The target is the protein ApaG from Gammaproteobacteria.

Target sequence: MDSADKVFVHVMPHYMAEESNADKNRYVFSYTVSITNETEQPVQLMSRHWIITNGETLATQEVRGDGVVGQQPIIQPGDSYTYTSGTVMEAPVGTMHGRYTMLDQDGEFFDVSIPVFTLAVTNSVH

Starting nanobody, numbered sequentially along the chain: QVQLVESGGGLVQAEGSLRLSCLVSGDGFSVFPVGWYRQAPGKQREFVARINHDGSLEYADSVRGRFTISKDNSKKTLYLQMGSLQPEDTAVYYCRLDMVQPYWGQGTQVTVSS

Structure prediction before any mutation:
Amino acid sequence: MDSADKVFVHVMPHYMAEESNADKNRYVFSYTVSITNETEQPVQLMSRHWIITNGETLATQEVRGDGVVGQQPIIQPGDSYTYTSGTVMEAPVGTMHGRYTMLDQDGEFFDVSIPVFTLAVTNSVH
Amino acid sequence: QVQLVESGGGLVQAEGSLRLSCLVSGDGFSVFPVGWYRQAPGKQREFVARINHDGSLEYADSVRGRFTISKDNSKKTLYLQMGSLQPEDTAVYYCRLDMVQPYWGQGTQVTVSS
């Protein structure tokens, strides 16, 4: 079992109604990511790759970059790192998934999958 | 689409003060991390200060106690109050909004003379 199988990614998306403008097809979503390191060594988050799909047009957008929110955190064994970021979609529904590229203590890079999640407008507490 | 425009830079004597502003147009300003970075000649861009999504503040050790970051969501404006300026603070200052991709301004020059 390699290191990728012991680094877990959980994502909680949230529709930001007050920041959105549905009349102009501008839908702001946040997503809070928690990355848990259950390996025996520190791992460093080096880069991210996101694939974002518009649920109405099925068009995709890819985003790649170093770190997350301006940081390349080192996550100690048994610890979690949590951050919140977001995106603006031109549709009220869509999906995101991707990967993080991590660096272990031995200088080896490995990828950790980000499971697909839905971005969707929610209008009710019912 | 997000645009960020910095202003307030200039020439100031050591121990002086400046206030930088960054006007943000577009979505995300109120809820996502916004901050200041700087780049001195011949150096890599470095973190200065940030307001996180939960409102908490972070500062680089080199500016802690001298700089104050704040924002006004109604004006979509990020501020950096810089005090006790030293020649080592000379740099181009950039504001940044952190979403799925980062958005940067074009920068404003701060020059601190001895």

All structures and outcomes here are computed predictions, and none has been checked by experiment.

## Round 1: V100F

In the starting design, our first baseline, V100 of CDR3 packs against the target's Y31, W50, I52, V63 and T87, and its backbone hydrogen-bonds to R48, S85 and G86. With phenylalanine there, the nanobody is predicted to bind much more weakly. The ring reaches the target's M96 but gives up Y31 and the bonds to R48 and S85, suggesting that it is too bulky to sit as valine does.

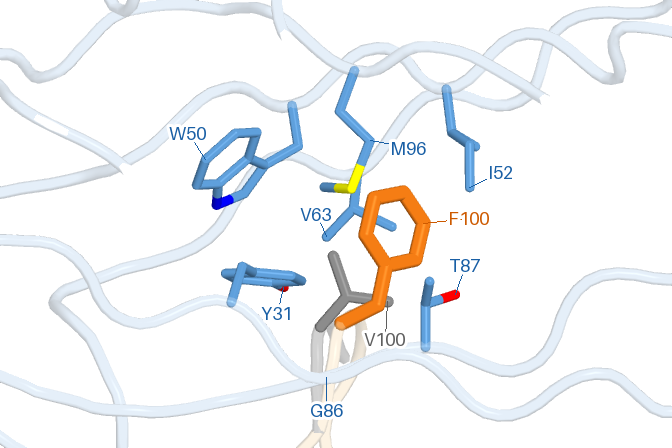
V100F beside the target's Y31, W50, I52 and M96, with the old side chain in gray, the new one in orange and target residues in blue. Throughout, dashed lines are the polar contacts of just the one model drawn; a bond that most other predictions lack is treated as absent in the text.

## Round 2: V31I/H53Y

V31 in CDR1 rests on the target's M16, while H53 in CDR2 packs against and hydrogen-bonds to the target's T84. Editing both leaves computed binding about where it was. Isoleucine extends to the target's E19, and tyrosine keeps the T84 packing without the hydrogen bond. The changes may each be minor, or they may cancel; neither is kept.

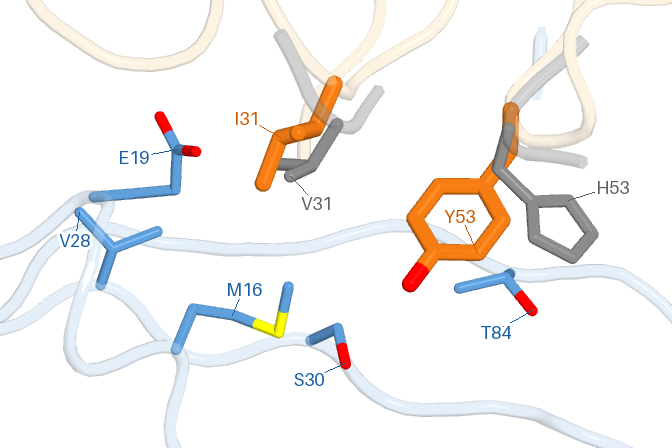
V31I/H53Y with the target's M16, E19 and T84.

## Round 3: V34T

The binder's V34, in CDR1, makes no lasting contact with the target. Predicted affinity is essentially unchanged with threonine, which also stays out of the interface. A hydrogen bond appears between the binder's S30 and the target's E19, to no evident benefit, and the baseline stands.

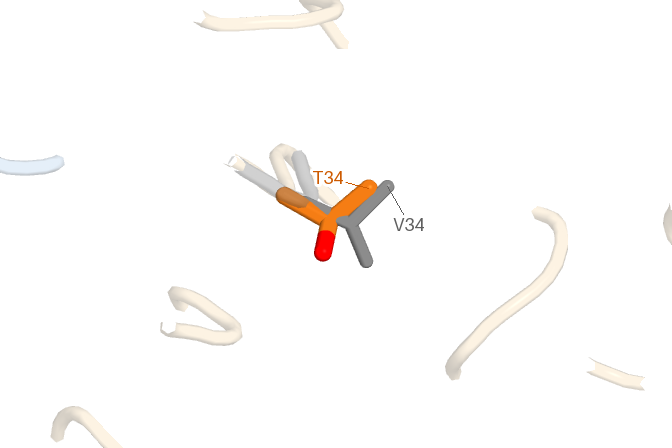
V34T, with no target residue near enough to be drawn.

## Round 4: P33S

P33 in CDR1 lies against V69, on a target loop. Serine here is predicted to bind more tightly, and P33S enters the baseline. The contacts do not explain why: serine has no persistent partner, and the binder's V100 loses its backbone bond to the target's S85. Removing the proline ring may let CDR1 settle more comfortably, but that is conjecture.

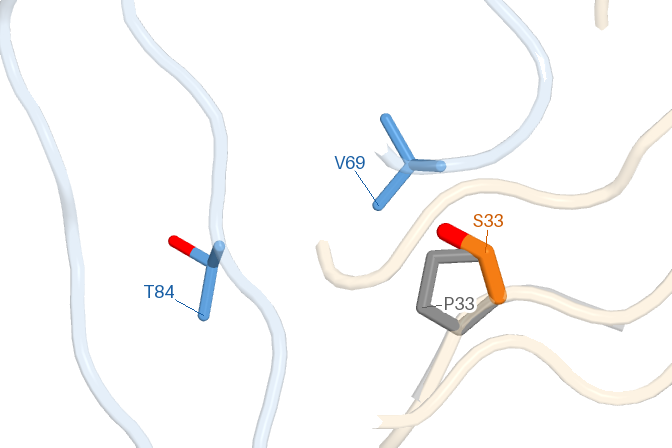
P33S near the target's V69 and T84.

## Round 5: V100F

This edit now comes on the S33 baseline, where V100 still sits among the target's Y31, W50, I52, V63 and T87. Computed binding goes down sharply. Phenylalanine adds the target's Q61 and M96 but again loses Y31 and the backbone bond to R48. Touching more residues apparently cannot make up for a poorer fit.

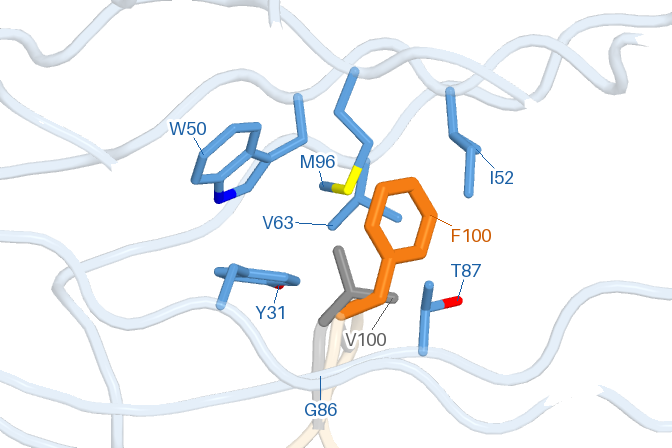
V100F among the target's Y31, W50, I52, V63 and M96.

## Round 6: V100T

Threonine keeps the branched shape of V100, which packs in that largely hydrophobic target pocket, but swaps a methyl for a hydroxyl. Predicted affinity hardly moves, so valine stays. Threonine hydrogen-bonds to the target's Y31 and the G86 backbone while losing packing on I52 and T87, and the binder's R96 comes close to the like-charged R48 of the target. Polar gains seem to offset the losses, and a side chain of this shape evidently fits.

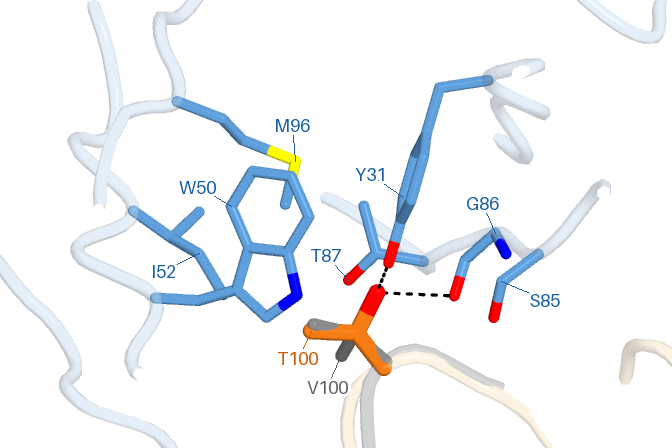
V100T with the target's Y31, W50, I52, G86 and T87.

## Round 7: F32N/V100F

F32 in CDR1 covers the target's V28, S30, S85 and G86, and V100 fills the pocket by the target's W50. With both replaced, predicted affinity is far lower. The model cannot place this variant reliably, so there are no new contacts to interpret. V100F is already costly alone, which leaves the share due to asparagine unknown.

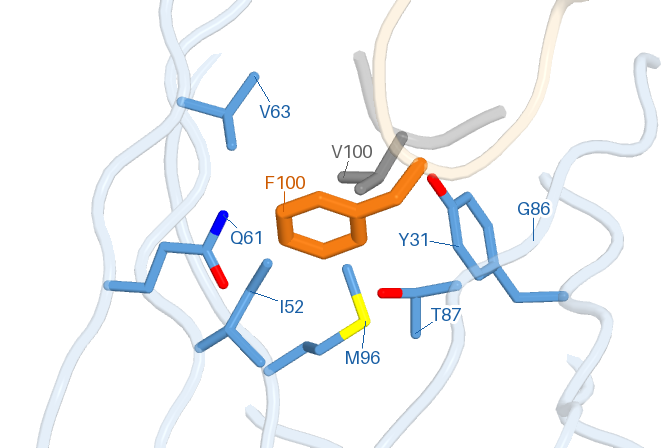
V100F in the variant laid onto the baseline's pose, near the target's Y31, I52, Q61 and V63.

## Round 8: S30R/R50Y

The binder's S30, in CDR1, only grazes the target's E19, and its R50, in CDR2, packs on the target's Q71. The edited nanobody is predicted to bind about as well as the baseline, which is retained. R30 forms salt bridges with the target's E18 and E19, whereas Y50 leaves Q71 and just brushes V69. A gain at the acidic patch could be masking a loss at position 50.

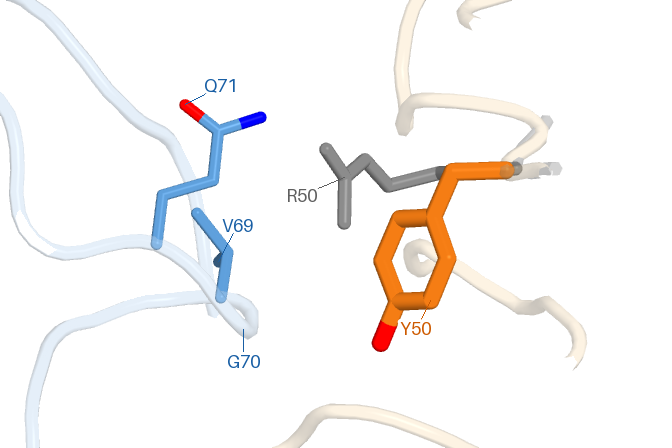
R50Y beside the target's V69, G70 and Q71.

## Round 9: V100P

Besides its side-chain packing, V100 makes a backbone-to-backbone hydrogen bond with the target's G86. Proline sends computed binding steeply down, and no dependable pose emerges. It has no amide hydrogen to donate and restricts the main chain, so it probably disrupts the pairing of CDR3 with that target strand.

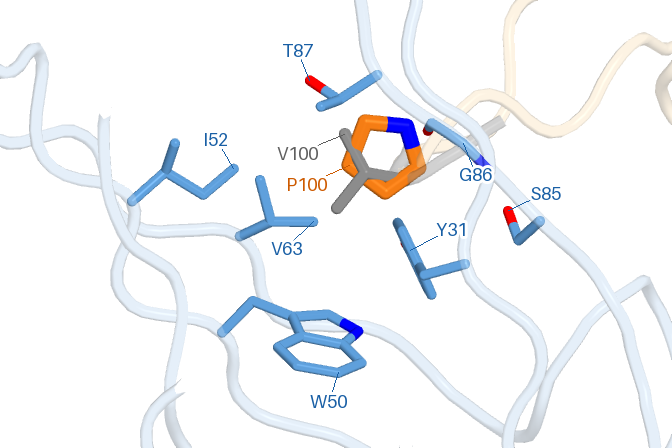
V100P with the target's Y31, W50, S85, G86 and T87.

## Round 10: V100L

Leucine is a carbon larger than V100, whose contacts include the target's Y31, W50 and I52, and it branches farther from the backbone. The variant is predicted to bind more weakly. It preserves the backbone bonds and most of the packing but, like phenylalanine, loses Y31. Hydrophobicity alone seems insufficient: the pocket appears to prefer the compact, beta-branched shape of valine and threonine.

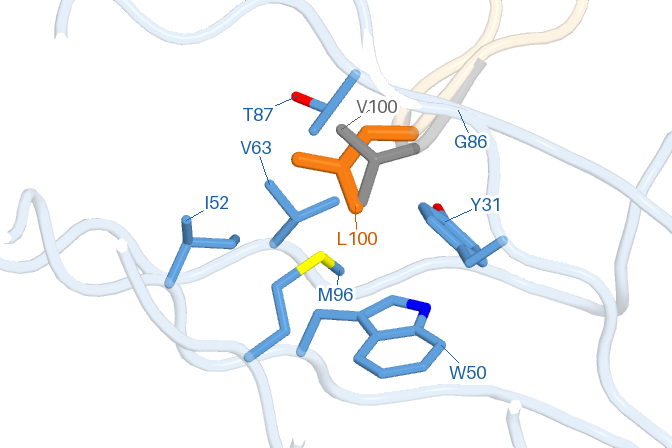
V100L among the target's Y31, W50, I52 and V63.

## Round 11: D98M

D98 in CDR3 packs against the target's V69. Predicted affinity is lower with methionine, so aspartate remains. Methionine still touches V69, and the binder's V100 even regains its backbone bond to the target's S85, so the contacts offer no explanation. Aspartate may help hold the shape of its own loop.

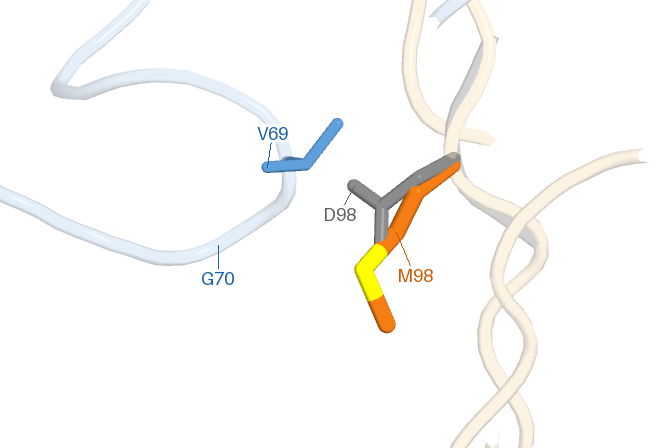
D98M next to the target's V69 and G70.

## Round 12: D27L/F32L

In CDR1, D27 forms a salt bridge with the target's R26 and packs on V88, while F32 spans the target's V28, S30, S85 and G86. Computed binding goes down a long way with the two leucines. L27 touches R26 and V28 but cannot pair charges, and L32 retains only S85 and G86. New hydrogen bonds from the binder's G28 and S30 to the target's E19 do not compensate. Either the lost salt bridge or the lost ring could be responsible.

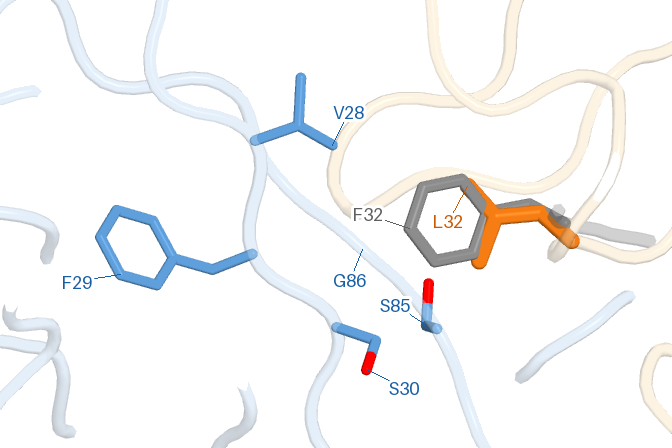
F32L over the target's V28, S30, S85 and G86.

## Round 13: S30L/R50Y

The binder's S30 sits at the fringe of the target's E19, and its R50 against the target's Q71. This pair is predicted to bind much more weakly. L30 packs on E19, and Y50 again makes only a glancing contact with V69. The variant differs from round 8 only at position 30, so alongside Y50, arginine is much preferred to leucine, plausibly because it complements the target's glutamates. The cost of R50Y alone remains unknown.

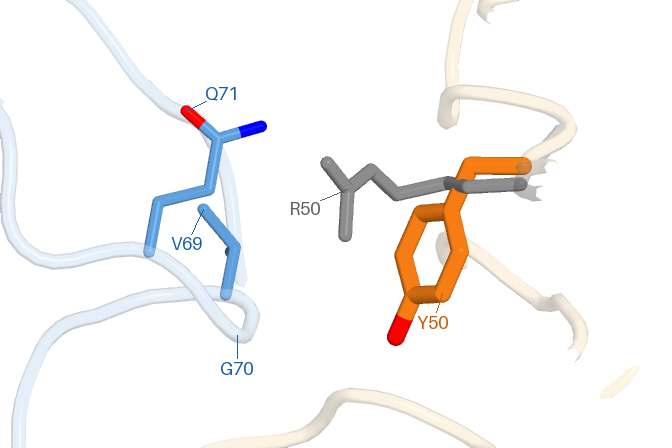
R50Y near the target's V69, G70 and Q71.

## Round 14: S33Q/H53Y

The binder's S33 has no regular partner on the target, and its H53 packs on the target's T84. Computed binding goes up, and both edits join the baseline. Glutamine is long enough to pack on the target's V69 and hydrogen-bond to its backbone, while tyrosine keeps the T84 contact. The new bond is an attractive explanation, particularly as H53Y brought no net gain alongside V31I, but neither edit is tested alone.

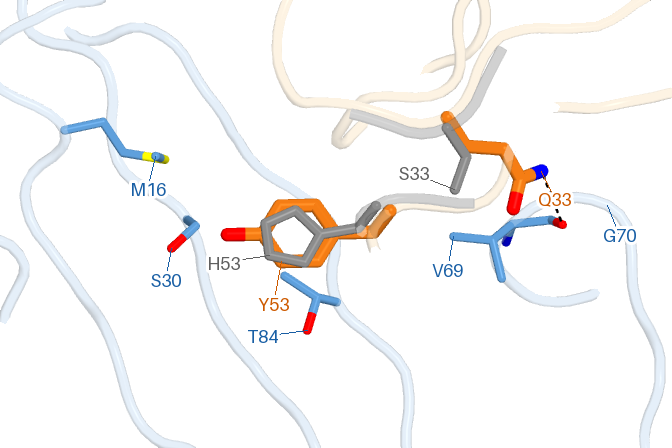
S33Q/H53Y with the target's V69, G70 and T84.

## Round 15: F32Y/Q33T

F32 lies across the target's V28, S30, S85 and G86, and its neighbor Q33 holds the target's V69. Predicted affinity is much lower after these edits. Y32 hydrogen-bonds to the backbone of the target's F29 and T87 but leaves V28 and S30, and T33 no longer holds V69. The hydroxyl may pull the ring out of place, though its effect cannot be separated from the loss of glutamine.

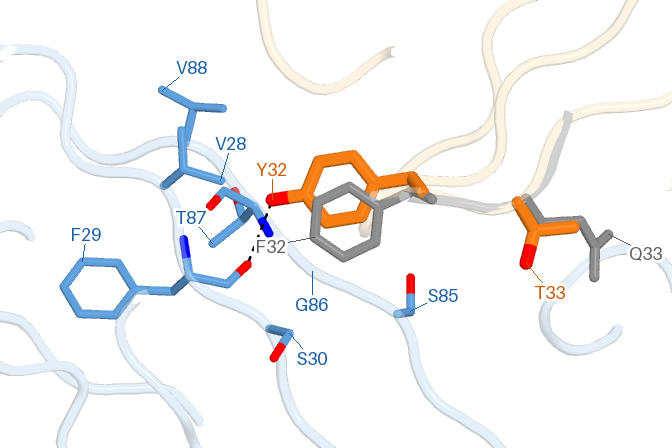
F32Y/Q33T with the target's V28, F29, S30, G86 and T87.

## Round 16: S30I/R50D

The binder's S30 still skims the target's E19, and its R50 leans on Q71. With isoleucine and aspartate in their places, the design is predicted to bind more weakly. I30 packs on E19, while D50 falls out of contact. A nonpolar group against a glutamate and the loss of the Q71 contact are both plausible causes, as in round 13.

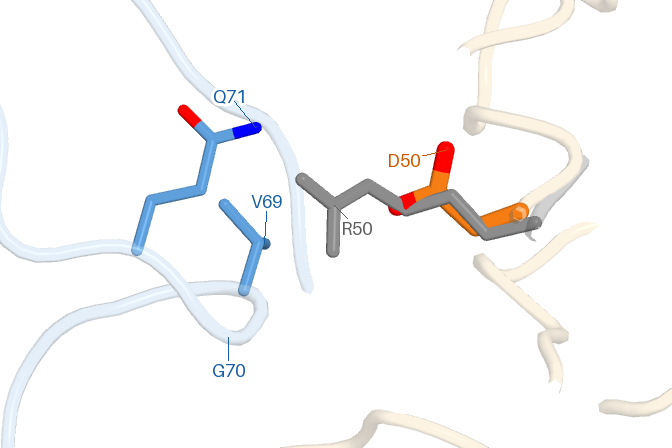
R50D beside the target's V69, G70 and Q71.

## Round 17: F32W

Here the only edit is to F32, the ring on the target's V28, S30, S85 and G86. Computed binding goes down with tryptophan. It touches the same residues, and the binder's S30 gains a hydrogen bond to the target's E19, so the contacts do not account for the drop. The larger ring may simply fit less well.

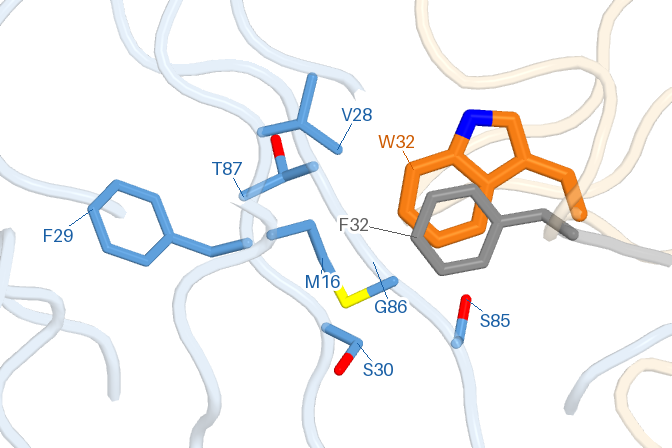
F32W against the target's M16, V28, S30, S85 and G86.

## Round 18: P102E

P102 in CDR3 makes only faint contact with the target's R48. Predicted affinity is higher with glutamate, and the edit is carried forward. E102 forms a salt bridge with R48, a residue that the backbone of the binder's V100 also engages. The likely benefit is a complementary charge added beside the pocket without disturbing its packing.

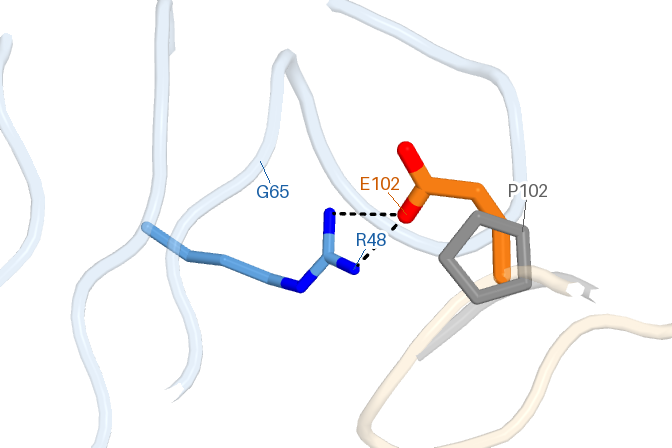
P102E with the target's R48 and G65.

## Round 19: F32H

In this baseline, F32 touches the target's M16 as well as V28, S30, S85 and G86. The histidine variant is predicted to bind far more weakly and is set aside. Of those partners it keeps only G86, and the binder's Q33 loses its bond to the target's V69 backbone; a few new contacts elsewhere do not make up for this. A smaller, more polar ring probably cannot cover the surface as phenylalanine does.

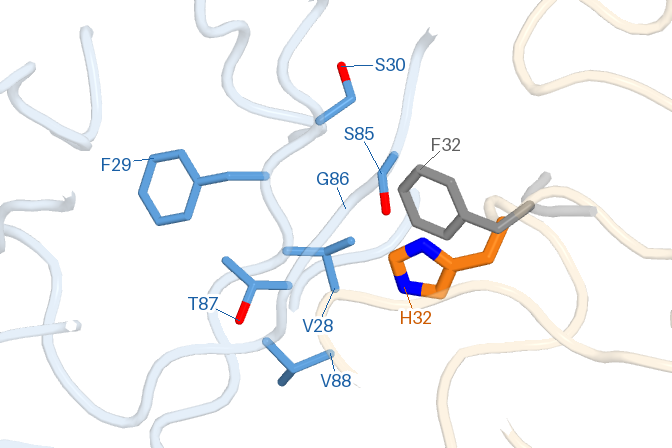
F32H near the target's V28, S30, S85 and G86.

## What the predictions favor

The best design is the baseline from round 18, which differs from the start by P33Q/H53Y/P102E. It has a confidently modelled interface and is predicted to bind much more tightly than the starting nanobody.

Final sequence: QVQLVESGGGLVQAEGSLRLSCLVSGDGFSVFQVGWYRQAPGKQREFVARINYDGSLEYADSVRGRFTISKDNSKKTLYLQMGSLQPEDTAVYYCRLDMVQEYWGQGTQVTVSS

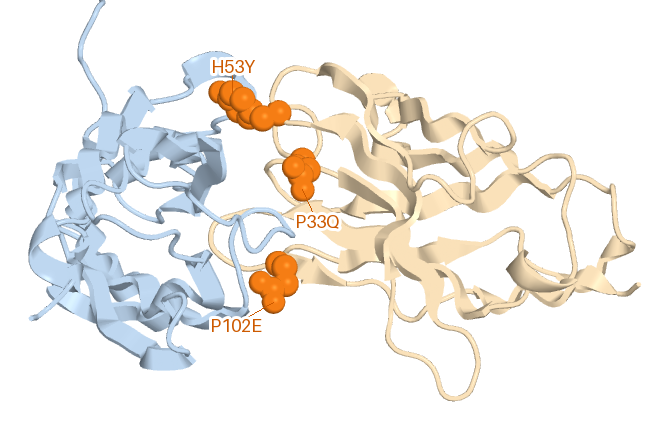
The final complex, with the target in pale blue, the binder in pale orange and side chains that differ from the start as orange spheres.

The predictions favor two closely fitted anchors. Binder position 100 needs a small beta-branched side chain, valine or threonine, in the pocket formed by the target's Y31, W50, I52, V63 and T87, with a backbone free to pair with G86. Position 32 does best with phenylalanine across the target's V28, S30, S85 and G86.

Around these anchors, the model favors glutamate at binder position 102 for the target's R48, and glutamine at 33 reaching the V69 backbone, together with tyrosine at 53 on T84. Aspartate is worth keeping at 98, and probably at 27, opposite the target's R26. Arginine at 50, against the target's Q71, is also a reasonable choice, though it is never edited alone.

The edits to avoid are larger side chains or proline at 100, a bulkier or more polar ring at 32, and probably nonpolar residues at binder position 30, facing the target's E19. On this surface, extra contacts are not expected to repay the loss of a well-seated anchor.